Interviewer: This site on a DUF3006 domain-containing protein mixes acidic side chains with arginines and hydrophobic patches, so a nanobody has to accommodate both charges while covering nonpolar surface.

The target is: METYRVLRIEEQLYGCEELPEGQPVLCDVLLENAAGERRVLPYPDAELTALDINEGDTIALTDHKLSKVK

The starting nanobody is: EVQLVESGGGVVQPGGSLRLSCAASGFIFEYYAMYWYRQAAGIERELIASISITDKTNYVDSVKGRFTISRDNSENTMYLQMNSLRAEDTGLYYCARRAGSGRSGGAGDLYWGQGTLVTVSS

Structure prediction before any mutation:
């Protein structure tokens, strides 16, 4: 298990066209670990909301799943 | 201070091409999705293209297939390649960045450049 700080959350398909039916709204979640290594993880906006994950939070990433550490 | 400076506009005949640039400063460019808007006379600015943090792109139907948005994070620059230009493409072109949350759709506050004029006339 590795922990990350959330630097930015930004909606992927922002603007011009509605998503195809059945497609979740995805966000790009920009993460940084303690070593300063950065990665971007696409993640459903609804799941981020349900987990109350916001910019500045510390999270853990396991098998492509986010969880809030506090 | 966030600054966005558009360039590359000009006068071109129908069917012609232009490449617009947006030079960004005052923020960490690769953390943000970027947008192109345009404004014809008497009309509100309209979003025409977007590029996400992971280089996913989106376009309005009127430009899809003709315009290509791209970015170069090492140069802090976004581009708009405009091909097969039409008279209705005439207007002021602006690059933009979200000023606040990236999660609230397209209508939030934006930082804008001053715009670059594109005129398509025969």
């Amino acid at each position: 298990m590795e922990t990350y700080r959330v630097l930015r959350i930004e909606e992927q398909l922002y603007g011009c066209e509605e998503l195809p039916e059945g497609q979740p709204v995805l966000c790009d979640v920009l993460l940084e670990n303690a070593a300063g290594e950065r990665r971007v993880l696409p993640y459903p906006d609804a799941e981020l909301t349900a987990l109350d994950i916001n910019e500045g939070d510390t999270i853990a990433l396991t098998d492509h799943k986010l969880s809030k550490v506090k | 201070e966030v600054q966005l400076v558009e360039s590359g506009g000009g006068v071109v005949q129908p069917g012609g091409s232009l490449r617009l640039s947006c030079a960004a400063s005052g923020f960490i460019f690769e953390y943000y999705a970027m947008y192109w808007y345009r404004q014809a006379a008497g009309i509100e600015r309209e979003l025409i293209a977007s590029i996400s943090i992971t280089d996913k792109t989106n376009y309005v139907d009127s430009v899809k297939g003709r315009f290509t948005i791209s970015r170069d994070n090492s140069e802090n620059t976004m581009y708009l390649q405009m091909n097969s230009l039409r008279a209705e493409d005439t207007g002021l072109y602006y690059c933009a960045r979200r000023a606040g949350s990236g999660r609230s759709g397209g209508a939030g506050d934006l930082y804008w450049g001053q715009g670059t004029l594109v005129t398509v006339s025969s």

How are substitutions compared?

Designer: All structures and binding changes are computed predictions, with nothing measured at the bench. Each step modifies the parent sequence, meaning the best design so far, and only predicted improvements carry forward. Numbering is sequential along each chain, with no antibody scheme.

Interviewer: Is p.Asn58Ala an upgrade?

Designer: Yes, a predicted upgrade, and it is kept. In CDR2, Asn58 only grazes the target loop from Leu13 to Glu17. Alanine rests against target Cys16 and Glu17, and binder Tyr59 gains a backbone hydrogen bond to Glu17. The smaller side chain probably lets that loop settle closer.

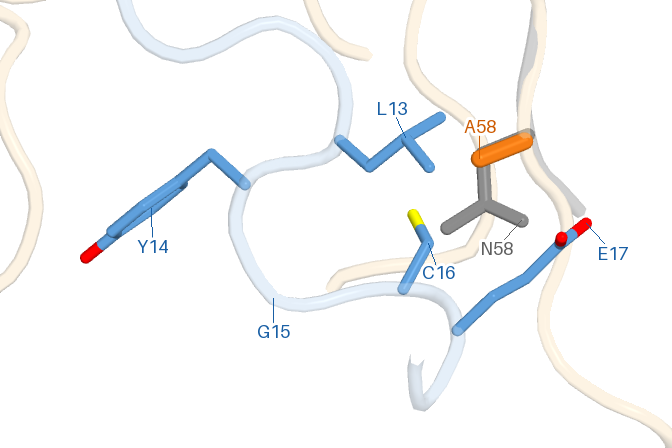
The p.Asn58Ala site beside target Leu13 to Glu17, with the old side chain gray, the new orange and target residues blue. Throughout, dashed lines are the polar contacts of just the one model drawn; the description keeps to bonds found in a majority of the models.

Interviewer: Is the p.Ala33Leu variant a stronger or weaker binder than the parent sequence?

Designer: Weaker, as modelled. This CDR1 position keeps touching target Glu10 and reaches Gln12, but binder Ser52 loses its hydrogen bond to target Asp28. The added bulk may displace its neighbours.

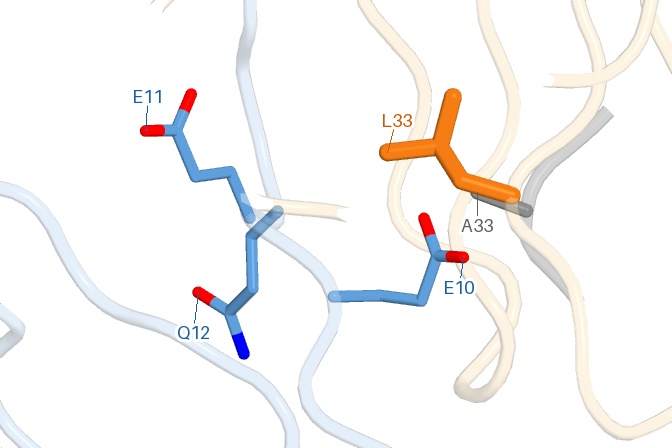
The p.Ala33Leu site with target Glu10, Glu11 and Gln12.

Interviewer: Does p.Tyr31Glu/p.Ile53Asp improve binding, or is it a liability?

Designer: It's a severe predicted liability. In the parent sequence, Tyr31 covers target Leu7, Leu30 and Arg38, while binder Ile53 lies against target Glu10, Asp28 and Val40. The variant cannot be placed reliably, so I can only infer that losing hydrophobic cover and adding acids near acids is costly.

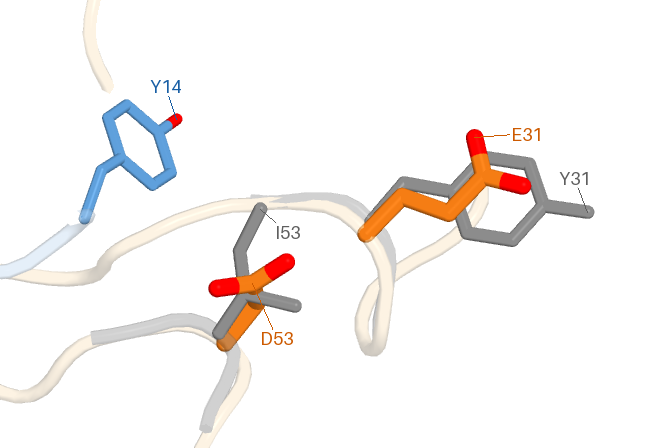
The p.Tyr31Glu/p.Ile53Asp sites with target Tyr14, the old binder overlaid on the new pose.

Interviewer: Judge the p.Tyr31Arg/p.Tyr59Phe variant: does binding drop?

Designer: Yes, predicted binding drops. Arg31 still touches target Leu30 but replaces a hydrogen bond to Arg38 with nearby positive charge. Binder position 59 loses its backbone bond to target Glu17, and binder Lys64 its salt bridge there. Either substitution could be responsible.

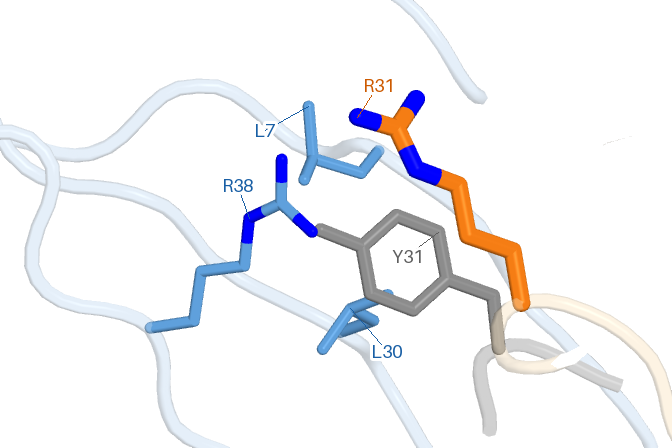
The p.Tyr31Arg site with target Leu7, Leu30 and Arg38.

Interviewer: Would the p.Ala107Gly/p.Leu110Phe variant outcompete the parent sequence?

Designer: Plausibly not; they are predicted to be evenly matched. In CDR3, position 107 makes no lasting contact either way. Phe110 newly reaches target Tyr14, but the bond from binder Ser52 to target Asp28 disappears.

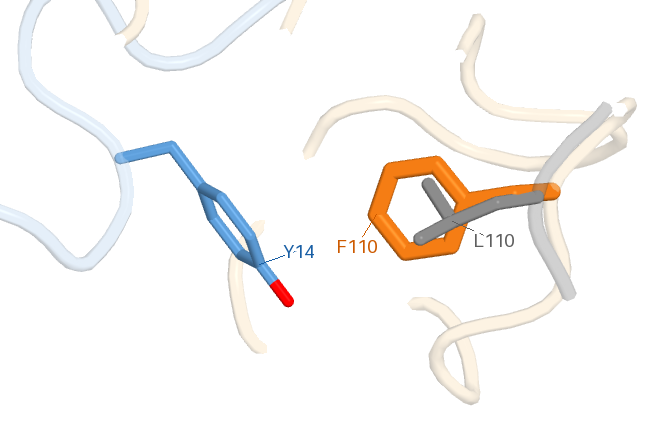
The p.Leu110Phe site with target Tyr14.

Interviewer: How would p.Tyr32Phe/p.Thr54Ser change engagement with the target?

Designer: It strengthens predicted engagement, so both are kept. Phe32 lies against target Arg8, as tyrosine does. Ser54 retains threonine's hydrogen bonds to target Asp28 while shedding its packing against Asp28 and Val40. Binder Ile53 now reaches target Arg8, and binder Ser50 and Ala58 reach target Leu13. Trimming may allow a closer fit, though neither substitution can be credited alone.

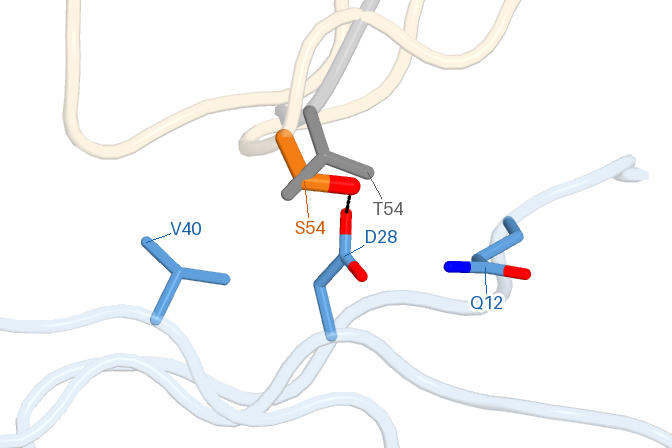
The p.Thr54Ser site with target Gln12, Asp28 and Val40.

Interviewer: Is p.Tyr31Trp/p.Ser104Ala an upgrade?

Designer: Yes, a computed upgrade, and both join the parent sequence. Trp31 covers the same target patch, without the hydrogen bond to Arg38. Where Ser104 hardly meets the target, Ala104 nestles against Val25 and Asp45 and bonds to Asp45 through its backbone. Binder Arg98 also gains a salt bridge to target Glu11. Better seating of CDR3 is one possible explanation.

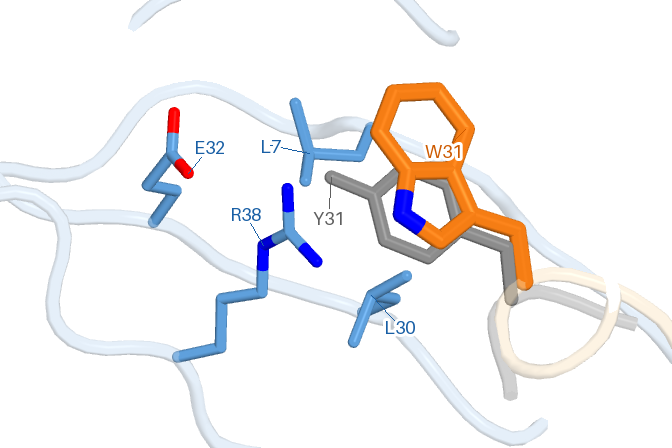
The p.Tyr31Trp site with target Leu7, Leu30, Glu32 and Arg38.

Interviewer: Is the p.Ser54Lys/p.Ala104Arg variant stronger or weaker?

Designer: Weaker, by prediction. Lys54 touches target Val40 but forfeits both hydrogen bonds to Asp28. Arg104 forms a salt bridge with target Glu11 but leaves Asp45. Complementary charge apparently cannot replace the fit of the small residues.

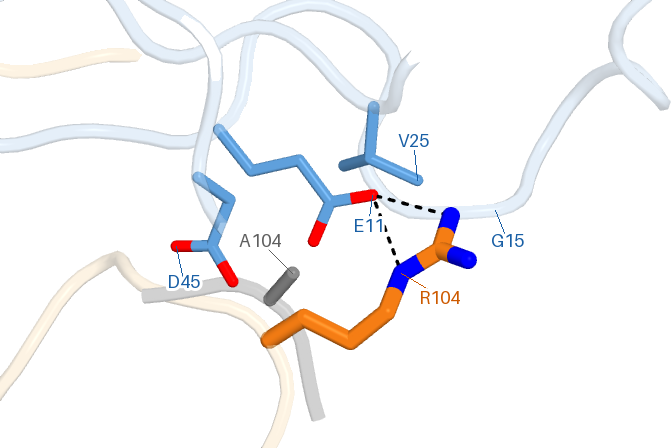
The p.Ala104Arg site with target Glu11, Gly15, Val25 and Asp45.

Interviewer: Does p.Glu30Asp/p.Phe32His improve binding, or is it a liability?

Designer: Neither; it's modelled as neutral. The shorter Asp30 loses the salt bridge to target Arg38. His32 keeps a ring against target Arg8, and binder Ala33 gains a backbone hydrogen bond to target Glu10.

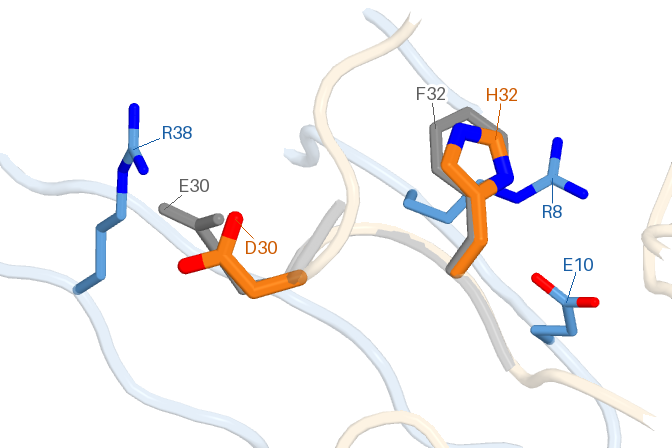
The p.Glu30Asp/p.Phe32His sites with target Arg8, Glu10 and Arg38.

Interviewer: Judge p.Trp31Tyr/p.Ser52Ala: does binding drop?

Designer: No, it is expected to hold steady. Tyr31 restores the hydrogen bond to target Arg38, while Ala52 stays against target Gln12 but cannot bond to Asp28 as serine does. Either ring seems acceptable at binder position 31, although the two effects might be cancelling.

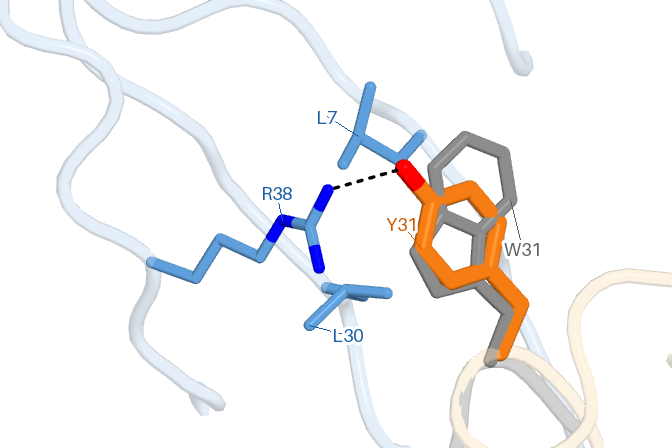
The p.Trp31Tyr site with target Leu7, Leu30 and Arg38.

Interviewer: Would p.Ser50Val outcompete the parent sequence?

Designer: Plausibly not; the predictions look level. This CDR2 position trades a hydrogen bond to the backbone of target Leu13 for nonpolar contact with Leu13 and Cys16. Binder Arg98 loses its salt bridge, and the exchanges seem to balance.

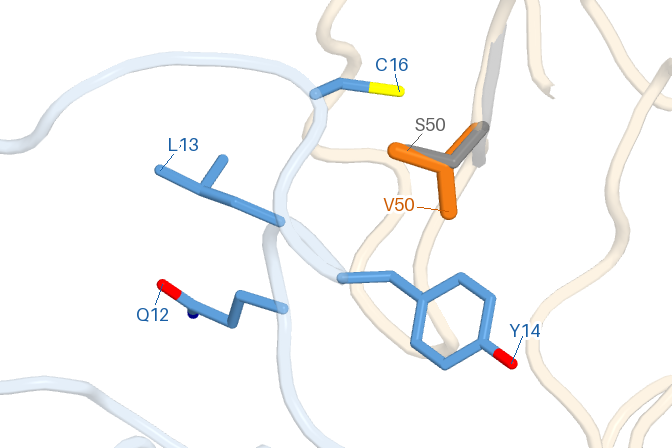
The p.Ser50Val site with target Gln12, Leu13, Tyr14 and Cys16.

Interviewer: How would p.Gly100Asn/p.Arg103Pro change engagement?

Designer: It greatly weakens predicted engagement. Arg103 in CDR3 lies along target Ile9 and Leu48, forms a salt bridge with Asp45, and hydrogen-bonds to Thr49 and the backbones of target Asp45 and Ile53. Proline keeps none of this, and Asn100 loses glycine's backbone bond to target Arg8. Losing the arginine probably matters most, but its effect isn't isolated.

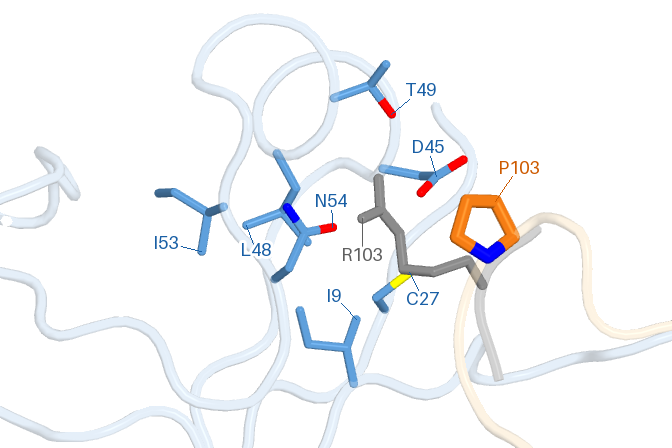
The p.Arg103Pro site with target residues including Ile9, Asp45, Leu48, Thr49 and Ile53.

Interviewer: Is p.Phe32His alone an upgrade?

Designer: No, more of a sidegrade in the prediction. Histidine again rests against target Arg8, and binder Ala33 again bonds to target Glu10. Either flat ring appears to suit the arginine.

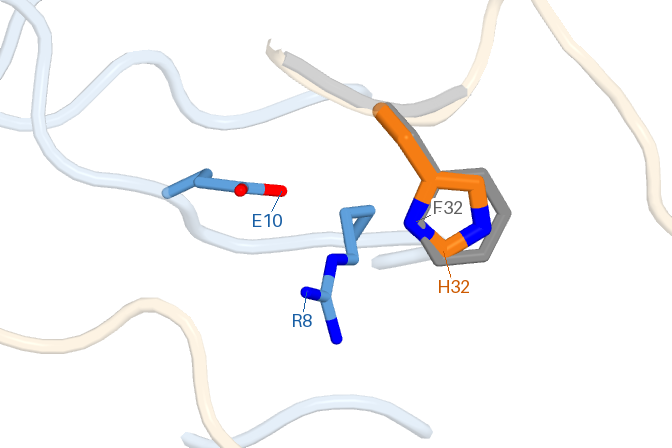
The p.Phe32His site with target Arg8 and Glu10.

Interviewer: Is the p.Asp55Gly variant stronger or weaker?

Designer: Neither; it is computed to be about on par. Neither residue at this CDR2 position holds a target contact, which probably explains the indifference.

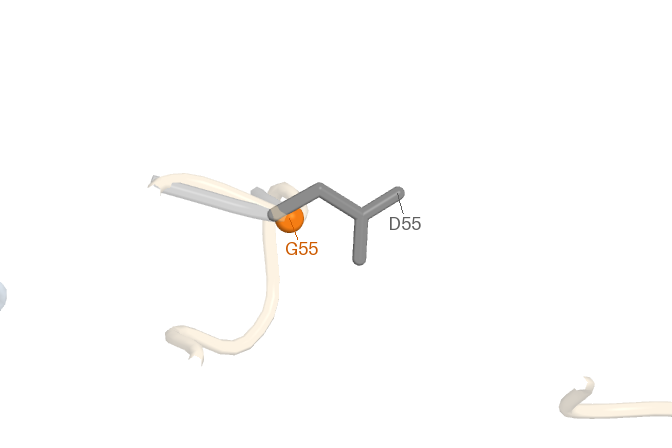
The p.Asp55Gly site, with no target residue near enough to draw.

Interviewer: Does p.Glu30Asp alone improve binding, or is it a liability?

Designer: Neither; it's predicted to be neutral. Asp30 only brushes target Arg38, so glutamate's salt bridge appears dispensable, as solvent-exposed ion pairs often are.

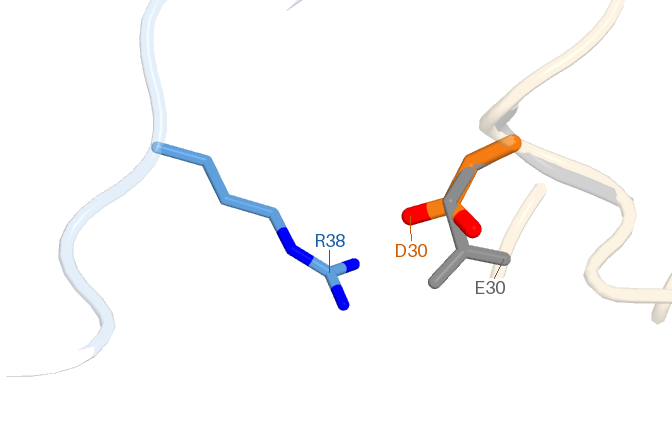
The p.Glu30Asp site with target Arg38.

Interviewer: Judge p.Gly102Ser/p.Ala104Ser: does binding drop?

Designer: Yes, modelled binding drops. Ser102 exchanges glycine's backbone-to-backbone bond with target Glu11 for contacts with Ile9 and Glu10. Ser104 lets go of target Val25 and Asp45, and binder Arg103 loses its bond to the Asp45 backbone. Even small additions may unseat this stretch of CDR3.

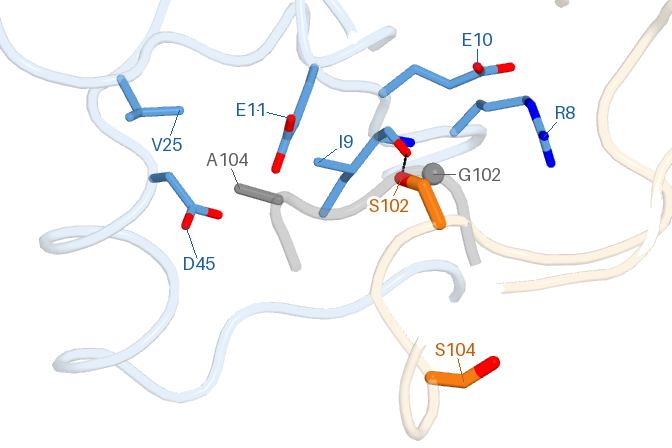
The p.Gly102Ser/p.Ala104Ser sites with target Arg8 to Glu11, Val25 and Asp45.

Interviewer: Would p.Phe32Glu/p.Ala104Tyr outcompete the parent sequence?

Designer: No, it is predicted to lose heavily. Glu32 forms a salt bridge with target Arg8 and Tyr104 hydrogen-bonds to target Asp45, but the packing these positions provide on Arg8 and Val25 is gone. Binder Arg97 and Arg98 also end up near target Arg8, so repulsion and poorer fit may outweigh the new bonds.

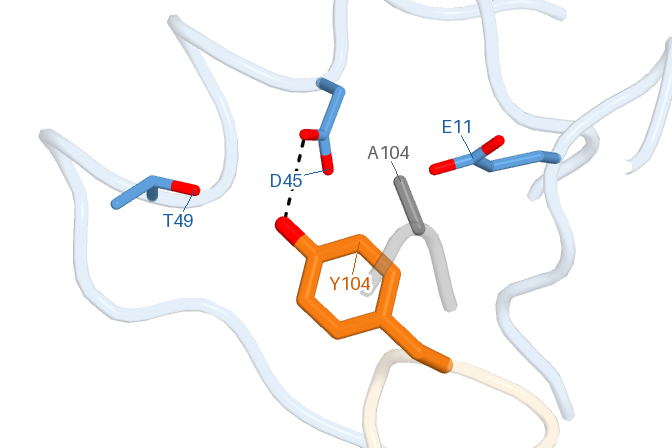
The p.Ala104Tyr site with target Glu11, Asp45 and Thr49, the old binder overlaid on the new pose.

Interviewer: Which design comes out best overall?

Designer: The one carrying p.Tyr31Trp/p.Tyr32Phe/p.Thr54Ser/p.Asn58Ala/p.Ser104Ala. It is predicted to be far better than the start, with moderate confidence in its interface.

Its sequence is: EVQLVESGGGVVQPGGSLRLSCAASGFIFEWFAMYWYRQAAGIERELIASISISDKTAYVDSVKGRFTISRDNSENTMYLQMNSLRAEDTGLYYCARRAGSGRAGGAGDLYWGQGTLVTVSS

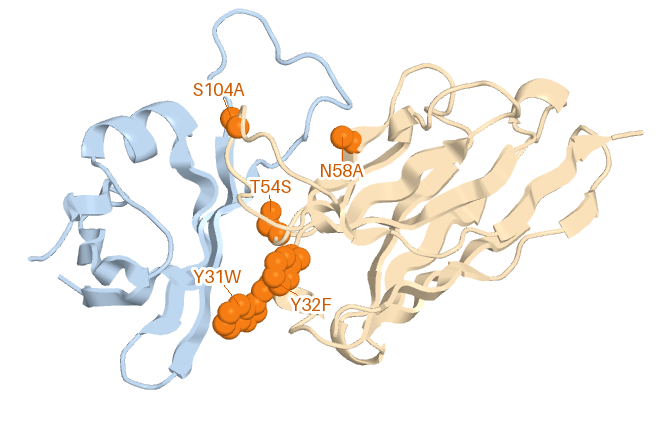
The whole final complex, target pale blue and binder pale orange, with side chains that differ from the start as orange spheres.

Interviewer: What does this target want from a binder?

Designer: In CDR1, the predictions favor tryptophan or tyrosine at 31 over target Leu7, Leu30 and Arg38, a ring at 32 against target Arg8, and a small alanine at 33. In CDR2, they favor hydrophobic Ile53, a serine at 54 bonding to target Asp28, and alanine at 58 against target Cys16 and Glu17. In CDR3, they favor glycines at 100 and 102 for backbone bonds, Arg103 against the target's helical Asp45, Leu48 and Thr49, and Ala104 beside target Val25. Binder positions 30, 50 and 55 look more tolerant.

They disfavor charge at binder positions 31 and 53, an acid at 32, bulk at 33, 54 and 104, and disturbing the glycines and arginine at 100, 102 and 103. Much of this rests on paired substitutions, so individual roles remain inferences. Despite the target's many charges, the predictions favor close fit over extra salt bridges.